The target is a cohesin domain from cell surface glycoprotein 1 of Acetivibrio thermocellus.

Target sequence: IEMVLDKTEVHVGDVITATIKVNNIRKLAGYQLNIKFDPEVLQPVDPATGEEFTDKSMPVNRVLLTNSKYGPTPVAGNDIKSGIINFATGYNNLTAYKSSGIDEHTGIIGEIGFKVLKKQNTSIRFEDTLSMPGAISGTSLFDWDAETITGYEVIQPDLIVVEA

The binder is a helical minibinder of 64 residues, starting from this sequence: MSELEKLAREILAEMKKDYEEETGKPFKEISDEEFKEMLKYAGENANNAVVFVQYVKQMYKKFH

Here is the predicted structure of the unmutated complex.
């Protein structure tokens, strides 16, 4: 799983576009992604329009797991005030998806804009279940046999440098 | 019937429909005790509907 930022050296008022994608995640059929950011420094937005995300906002430009034939079920449960982007989707009809024999293993999950609010270095990072407080589920991937996918790499930038 | 219990019954009904339409084979039912175990696990561990559906399917698979 990979997060690509279009820029990592920015100024207050800039919008960073985060592209979320998977590479060779065989038999992918569903996911929940949990992404942590500093809400004092960054505001999630639509990267094209600057419209602010709400707690129910999904990433834009979603590609993977969007084939209506298999019944995609997108849902977002962000906590923007706490600096959490959390969203999920999956194919409801796993039997038909698996029977197609054509898995969606590589491509774009979606995009999120982050508007820079404050001159403070920061980061945007995936969090897994073990990094979440309490019983809240973190980043998880599911396959077309309804099994949890494990052992995938997480590729993400370490640092965003913010100038005035 | 709780909202989660209703949702789990709907998920199982849809799994049955999808399986029987795709394969032509009968969907294996679960016992009341298996359903209670499934509902407890999925209800305690899922934070949204997608993860809840996933856990219902995982538990069904464990019983069969």
């Amino acid at each position: 799983i990979e997060m690509v930022l279009d820029k990592t050296e920015v100024h207050v008022g800039d919008v960073i576009t985060a592209t979320i994608k998977v590479n060779n995640i065989r038999k992918l059929a569903g996911y929940q992604l949990n992404i942590k950011f500093d809400p004092e420094v960054l505001q999630p937005v639509d990267p094209a329009t600057g419209e602010e995300f709400t707690d129910k906002s999904m990433p834009v430009n979603r590609v993977l797991l969007t084939n209506s034939k298999y019944g995609p079920t997108p849902v977002a449960g962000n906590d923007i005030k706490s600096g959490i982007i959390n969203f999920a989707t999956g194919y409801n009809n796993l039997t038909a998806y698996k029977s197609s024999g054509i898995d969606e293993h590589t491509g774009i999950i979606g995009e999120i804009g982050f508007k820079v609010l404050k001159k403070q270095n920061t980061s945007i990072r995936f969090e897994d279940t073990l990094s979440m407080p309490g019983a809240i589920s973190g980043t998880s991937l599911f396959d077309w046999d309804a099994e949890t996918i494990t052992g995938y790499e997480v590729i993400q930038p370490d640092l965003i440098v913010v100038e005035a | 019937m709780s909202e989660l219990e209703k949702l789990a019954r709907e998920i199982l009904a849809e799994m049955k429909k999808d399986y029987e339409e795709e394969t032509g084979k009968p969907f294996k039912e679960i016992s009341d005790e298996e359903f209670k175990e499934m509902l407890k696990y999925a209800g305690e561990n899922a934070n949204n509907a997608v993860v809840f559906v996933q856990y219902v399917k995982q538990m069904y698979k464990k019983f069969h």

The site on the target is a face of beta strands carrying Gln32, Ala88 and Phe142, bordered by loops and by a short helix that includes Leu94 and Thr95. The binder meets it with helix 1, helix 3 and the loop leading into helix 3. Every structure and binding outcome here is predicted by computation, and none is measured.

## Gln54 to Val

Problem: Gln54, in binder helix 3, rests against target Phe142 and Ala146 and hydrogen-bonds to the latter's backbone. Does Gln54 to Val improve binding?

Solution: No, the prediction is a large regression, and the starting sequence remains our working design. The mutant cannot be placed reliably on the target. A short, branched valine may lack the reach this position needs.

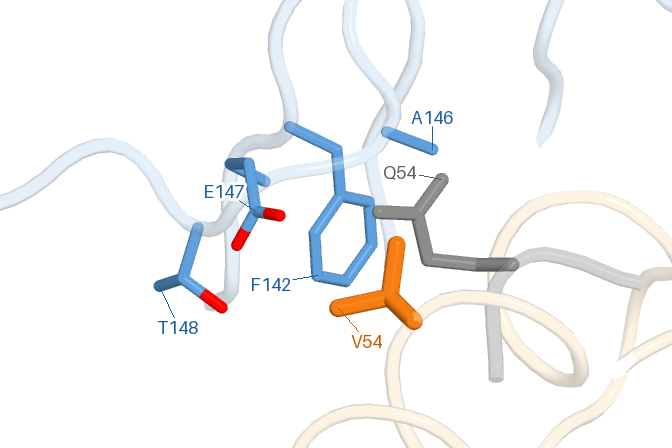
Gln54 to Val, with the old side chain gray, the new one orange, and target Phe142, Ala146, Glu147 and Thr148 blue. Here and below, any dashes link polar atoms that lie close in one sampled model; a bond that most other predictions lack is treated as absent in the text.

## Glu22 to Val and Lys57 to Phe

Problem: Glu22, in binder helix 1, touches target Thr95 and Ala96 and hydrogen-bonds to Ser99. Lys57, in helix 3, touches target Leu94 and bonds to the Asn92 backbone. Suppose we claim that Glu22 to Val with Lys57 to Phe makes a better binder. Do you agree?

Solution: Agree: predicted binding is far better, and this mutant becomes the working design. Val22 keeps the contacts with target Thr95 and Ala96, while Phe57 lies against Leu94 and Ala146. Binder Asp18 gains hydrogen bonds to target Leu94 and Thr95, although binder Gln58 loses its bond to target Thr148. Nonpolar side chains probably suit this patch better than charged ones, but we cannot credit either mutation alone.

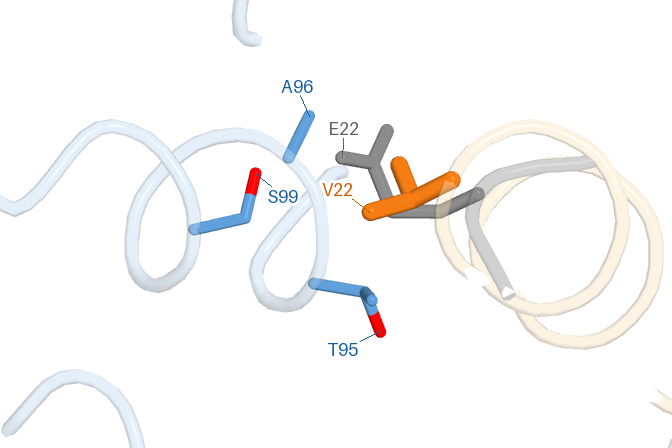
Glu22 to Val, beside target Thr95, Ala96 and Ser99.

## Gln54 to Asp

Problem: Binder Gln54 now touches target Phe142 and hydrogen-bonds to Thr148. How should Gln54 to Asp rank against the working design?

Solution: Far below it in predicted binding, with no dependable bound arrangement. Aspartate is shorter, and its charge is probably costly to bury beside an aromatic ring.

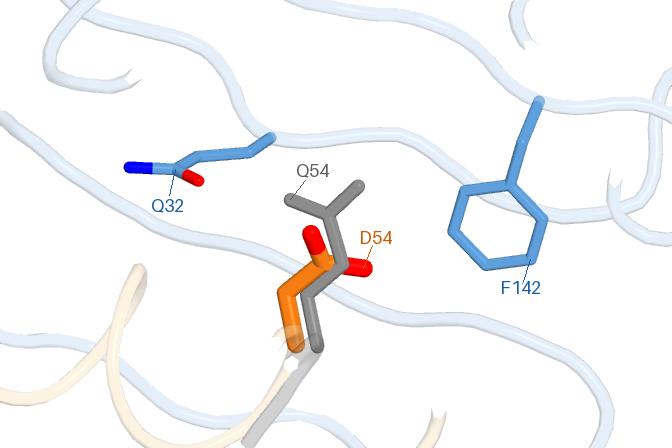
Gln54 to Asp in overlaid binders, with target Gln32 and Phe142.

## Val22 to Glu and Val50 to Asp

Problem: Binder Val22 touches target Thr95 and Ala96, while Val50, in helix 3, sits against target Thr73, Ala88, Thr89 and Phe142. Should we worry that Val22 to Glu with Val50 to Asp might wreck binding?

Solution: Yes, binding is predicted to worsen greatly, and no trustworthy complex emerges. The starting design docks with Glu22, so suspicion falls on the charge at position 50, though this pair cannot separate the effects.

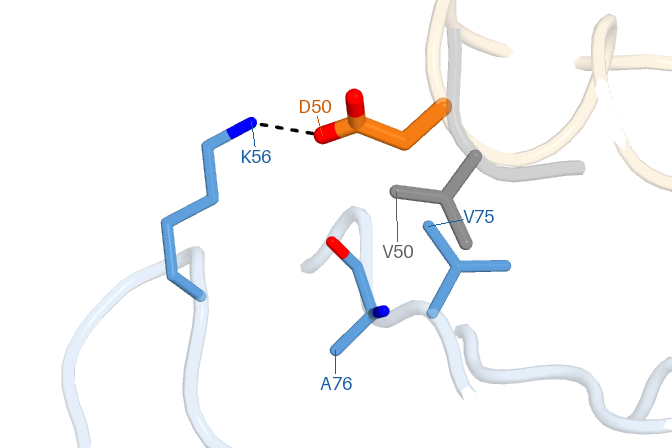
Val50 to Asp in overlaid binders, with target Lys56, Val75 and Ala76.

## Gln54 to Glu

Problem: Glutamate has nearly the shape of binder Gln54, which reaches target Phe142 and Thr148. Does the Gln54 to Glu mutant lose affinity?

Solution: Yes, the predicted loss is large. The binder docks differently, with Glu54 still touching target Phe142 but hydrogen-bonding to Gln32 and Ser137. Since length is preserved, negative charge is the likely trouble.

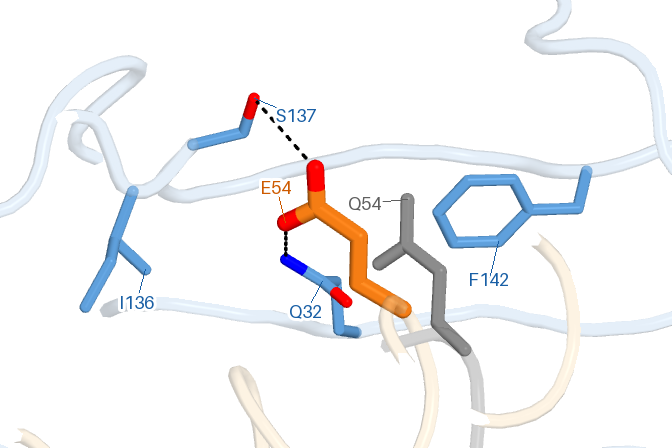
Gln54 to Glu in overlaid binders, with target Gln32, Ser137 and Phe142.

## Asn45 to Val and Val50 to His

Problem: Asn45, in binder helix 2, only grazes target Ile136, while binder Val50 nestles against target Ala88 and its neighbours. Is Asn45 to Val with Val50 to His an improvement?

Solution: No, it is a large computed regression. Val45 touches target Ala135 and Ile136, and His50 bonds to target Asn86 and Ser137. The binder shifts, and its Asn47 and Asn48 lose their hydrogen bonds to target Gln32. Histidine may be too bulky for valine's place, though either mutation could contribute.

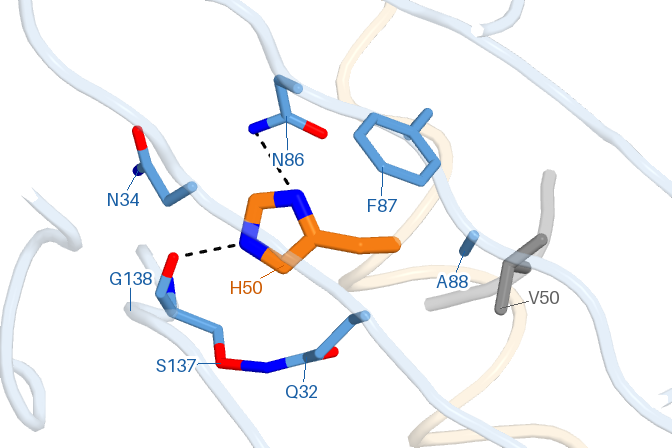
Val50 to His in overlaid binders, with target Gln32, Asn86, Ala88 and Ser137.

## Val53 to Arg

Problem: Val53, in binder helix 3, hardly reaches target Asn92. Would you agree with the claim that Val53 to Arg binds better?

Solution: Agree, though the predicted gain is slight. Arg53 joins the working design. It lies against target Asn92 and hydrogen-bonds to it, so a long side chain with a polar tip seems to bridge a gap that valine leaves.

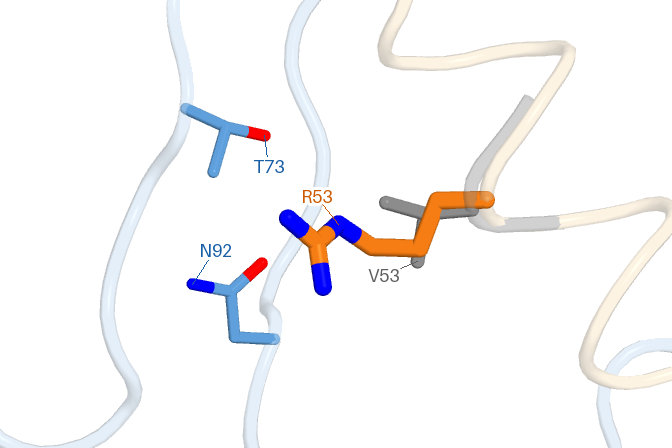
Val53 to Arg, near target Thr73 and Asn92.

## Arg53 to Tyr

Problem: With binder Arg53 bonded to target Asn92, where should we rank Arg53 to Tyr?

Solution: About level in predicted binding, so we keep Arg53. Tyr53 bonds to the backbone of target Asn92 and touches both it and Leu94. Reach and hydrogen bonding apparently matter more here than positive charge.

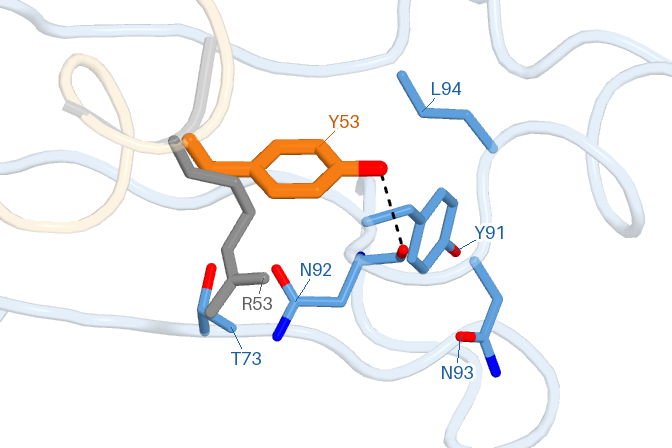
Arg53 to Tyr, with target Thr73 and Tyr91 through Leu94.

## Tyr19 to His

Problem: Tyr19, in binder helix 1, just brushes target Thr95. Is there reason to fear Tyr19 to His?

Solution: No, it seems to leave predicted binding alone, and Tyr19 stays. His19 is just as peripheral, which probably explains the tolerance. Binder Asn47 loses its bond to target Gln32 without evident cost.

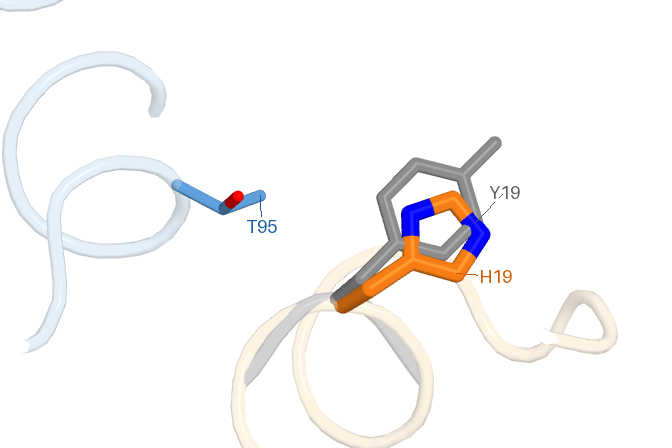
Tyr19 to His, beside target Thr95.

## Phe57 to Tyr

Problem: Binder Phe57 lies against target Leu94 and Ala146. Does Phe57 to Tyr cost affinity?

Solution: No, modelled affinity is about the same, and we retain Phe57. Tyr57 keeps those contacts and adds a hydrogen bond to target Thr95. That bond may only repay the cost of taking the hydroxyl out of water.

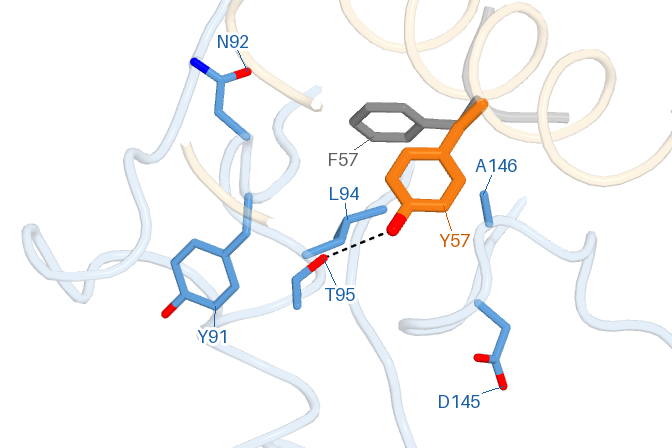
Phe57 to Tyr, with target Leu94, Thr95 and Ala146.

## Gln54 to Phe

Problem: In the current working design, binder Gln54 simply rests on target Phe142. Does Gln54 to Phe improve binding?

Solution: Yes, a slight improvement is predicted, and Phe54 is carried forward. Its ring touches target Ala29, Gly30, Leu94 and Phe142, and binder Val51 and Tyr55 now also meet that phenylalanine. Binder Phe57 trades target Ala146 for Asn92. This spot appears to be a largely nonpolar hollow, suited to an uncharged side chain longer than valine.

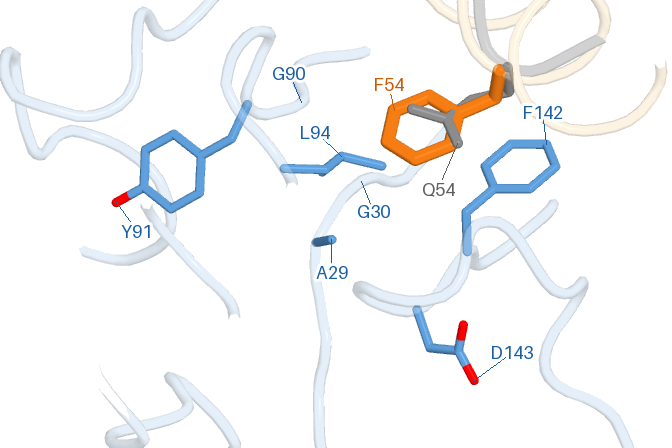
Gln54 to Phe, among target Ala29, Gly30, Leu94 and Phe142.

## Asn45 to Val

Problem: Binder Asn45 now has no consistent contact with the target. The claim is that Asn45 to Val alone makes a better binder. Agree or disagree?

Solution: Disagree: it is predicted to bind worse. Yet Val45 touches target Ile136 and forms backbone hydrogen bonds with Gly134 and Ile136, and binder Glu44 and Arg53 gain bonds too. Against this, binder Phe57 loses touch with target Asn92. The contacts do not readily explain the decline.

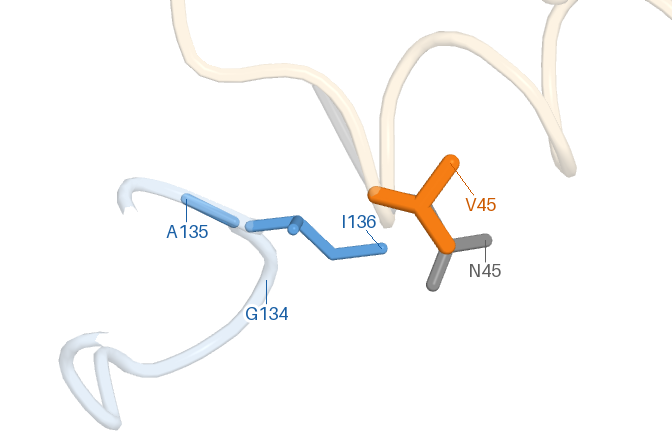
Asn45 to Val, beside target Gly134, Ala135 and Ile136.

## Asn45 to Ile and Val51 to Leu

Problem: Binder Asn45 has no regular partner, whereas Val51, in helix 3, touches target Gln32 and Phe142. How does Asn45 to Ile with Val51 to Leu rank?

Solution: Its predicted binding falls far below the working design's. Leu51 keeps valine's partners, and Ile45 skims target Gly134 and Ser137. In the binder's loop, Asn47 loses target Gln32 and Ser137, and Asn48 loses target Val75. Added bulk may displace that loop, but we cannot say which mutation is responsible.

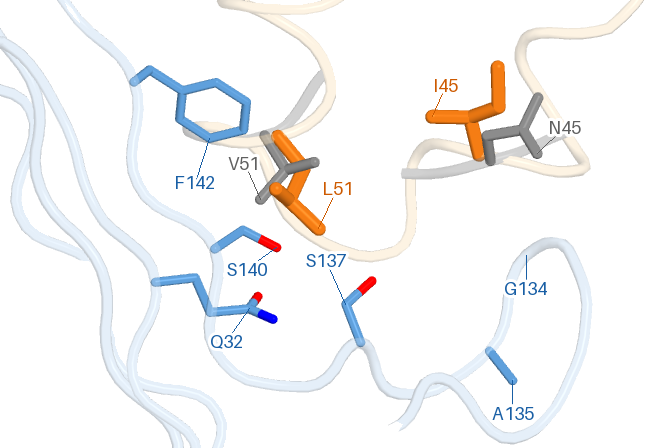
Val51 to Leu and Asn45 to Ile, with target Gln32, Gly134, Ser137 and Phe142.

## Val50 to Asp

Problem: Binder Val50 sits against target Thr73, Ala88 and Thr89. Should Val50 to Asp, on its own, worry us?

Solution: Yes, binding is expected to worsen. Asp50 still touches target Ala88 and Thr89, and hydrogen-bonds to Thr73 and the Gly90 backbone. Those bonds probably fail to compensate for stripping water from a charged group.

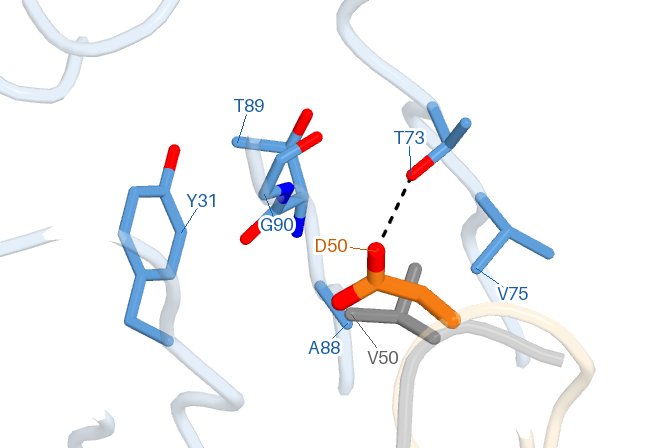
Val50 to Asp, among target Thr73, Ala88, Thr89 and Gly90.

## Lys61 to Ile

Problem: Lys61, late in binder helix 3, forms a salt bridge with target Glu147 and a hydrogen bond to the Asp145 backbone. Does Lys61 to Ile lose affinity?

Solution: Yes, computed affinity drops sharply, and the binder's placement becomes uncertain. An isoleucine side chain can make neither interaction, which suggests that lysine anchors this end of the helix.

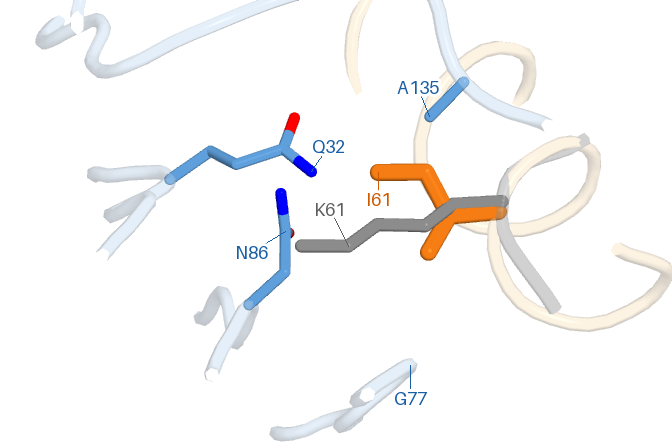
Lys61 to Ile in overlaid binders, with target Gln32, Gly77, Asn86 and Ala135.

## Ala46 to Asp and Asn47 to His

Problem: In the binder's loop, Ala46 makes no lasting target contact, while Asn47 bonds to target Gln32 and touches Ile136 and Ser137. Does Ala46 to Asp with Asn47 to His improve matters?

Solution: No, a regression is predicted. Asp46 only brushes target Ile136, and His47 leaves asparagine's partners to bond with the backbone of target Gly134. The loop may fit less well this way, through either mutation or both.

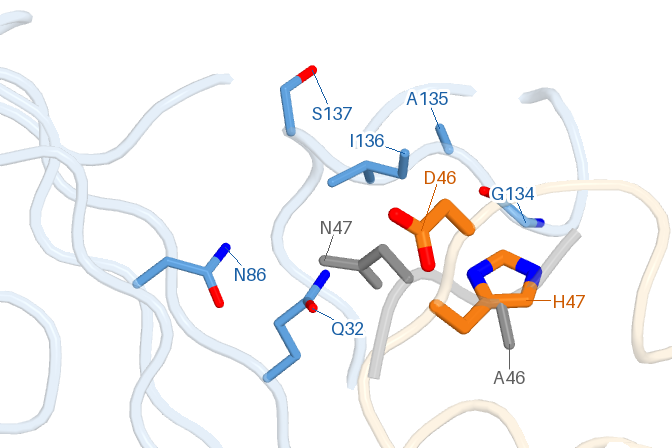
Asn47 to His and Ala46 to Asp, with target Gln32, Gly134, Ile136 and Ser137.

## Asp32 to Ser and Asn45 to Asp

Problem: Neither Asp32 nor Asn45, both in binder helix 2, steadily touches the target. Do you agree that Asp32 to Ser with Asn45 to Asp should bind better?

Solution: Disagree: modelled binding is worse. Ser32 remains uninvolved, Asp45 touches target Ile136, and binder Asn47 exchanges target Ser137 for Leu130. A charge beside nonpolar isoleucine may be unfavourable, but the mutations are not tested separately.

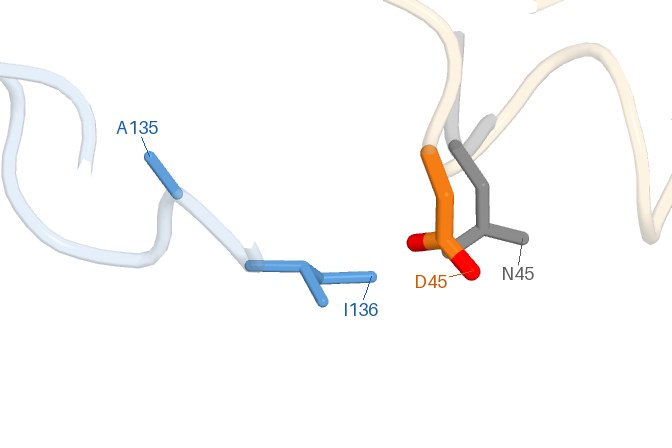
Asn45 to Asp, beside target Ala135 and Ile136.

## What the target wants

The best design of the series carries Glu22 to Val, Val53 to Arg, Gln54 to Phe and Lys57 to Phe. It ranks far above the start in predicted binding, and its interface is modelled with confidence.

Final sequence: MSELEKLAREILAEMKKDYEEVTGKPFKEISDEEFKEMLKYAGENANNAVVFRFYVFQMYKKFH

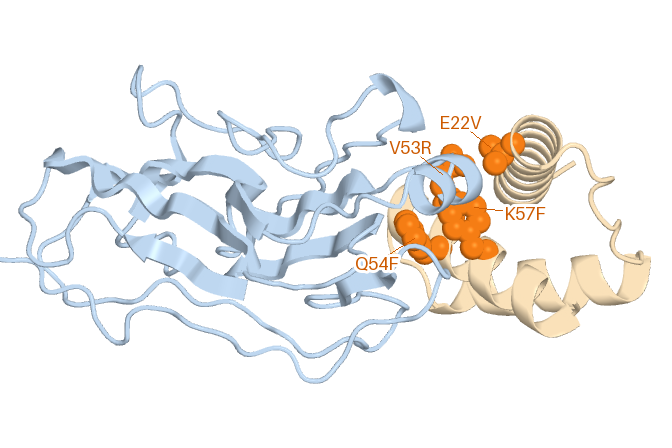
The final complex, with the target pale blue, the binder pale orange, and side chains that differ from the start as orange spheres.

The predictions favor a nonpolar centre on binder helix 3: compact valines at 50 and 51, phenylalanine at 54 reaching between target Leu94 and Phe142, and phenylalanine or tyrosine at 57. The largest gain comes from Phe57 together with Val22, which lies against the target's short helix.

Around that centre, they favor polar partners. Binder Lys61 pairs with target Glu147, arginine or tyrosine at 53 reaches target Asn92, and binder Asn47 and Asn48 meet target Gln32. Binder Asp18 bonds to the start of the target's short helix and binder Gln58 to target Ala146 and Thr148, although these, like Asn48, are never varied.

The predictions argue against negative charge at binder positions 50 and 54, a short side chain at 54, and a nonpolar replacement for Lys61. Every mutant that alters binder positions 45 to 47 also fares worse, sometimes despite new hydrogen bonds, so added contacts alone are no reason to expect tighter binding.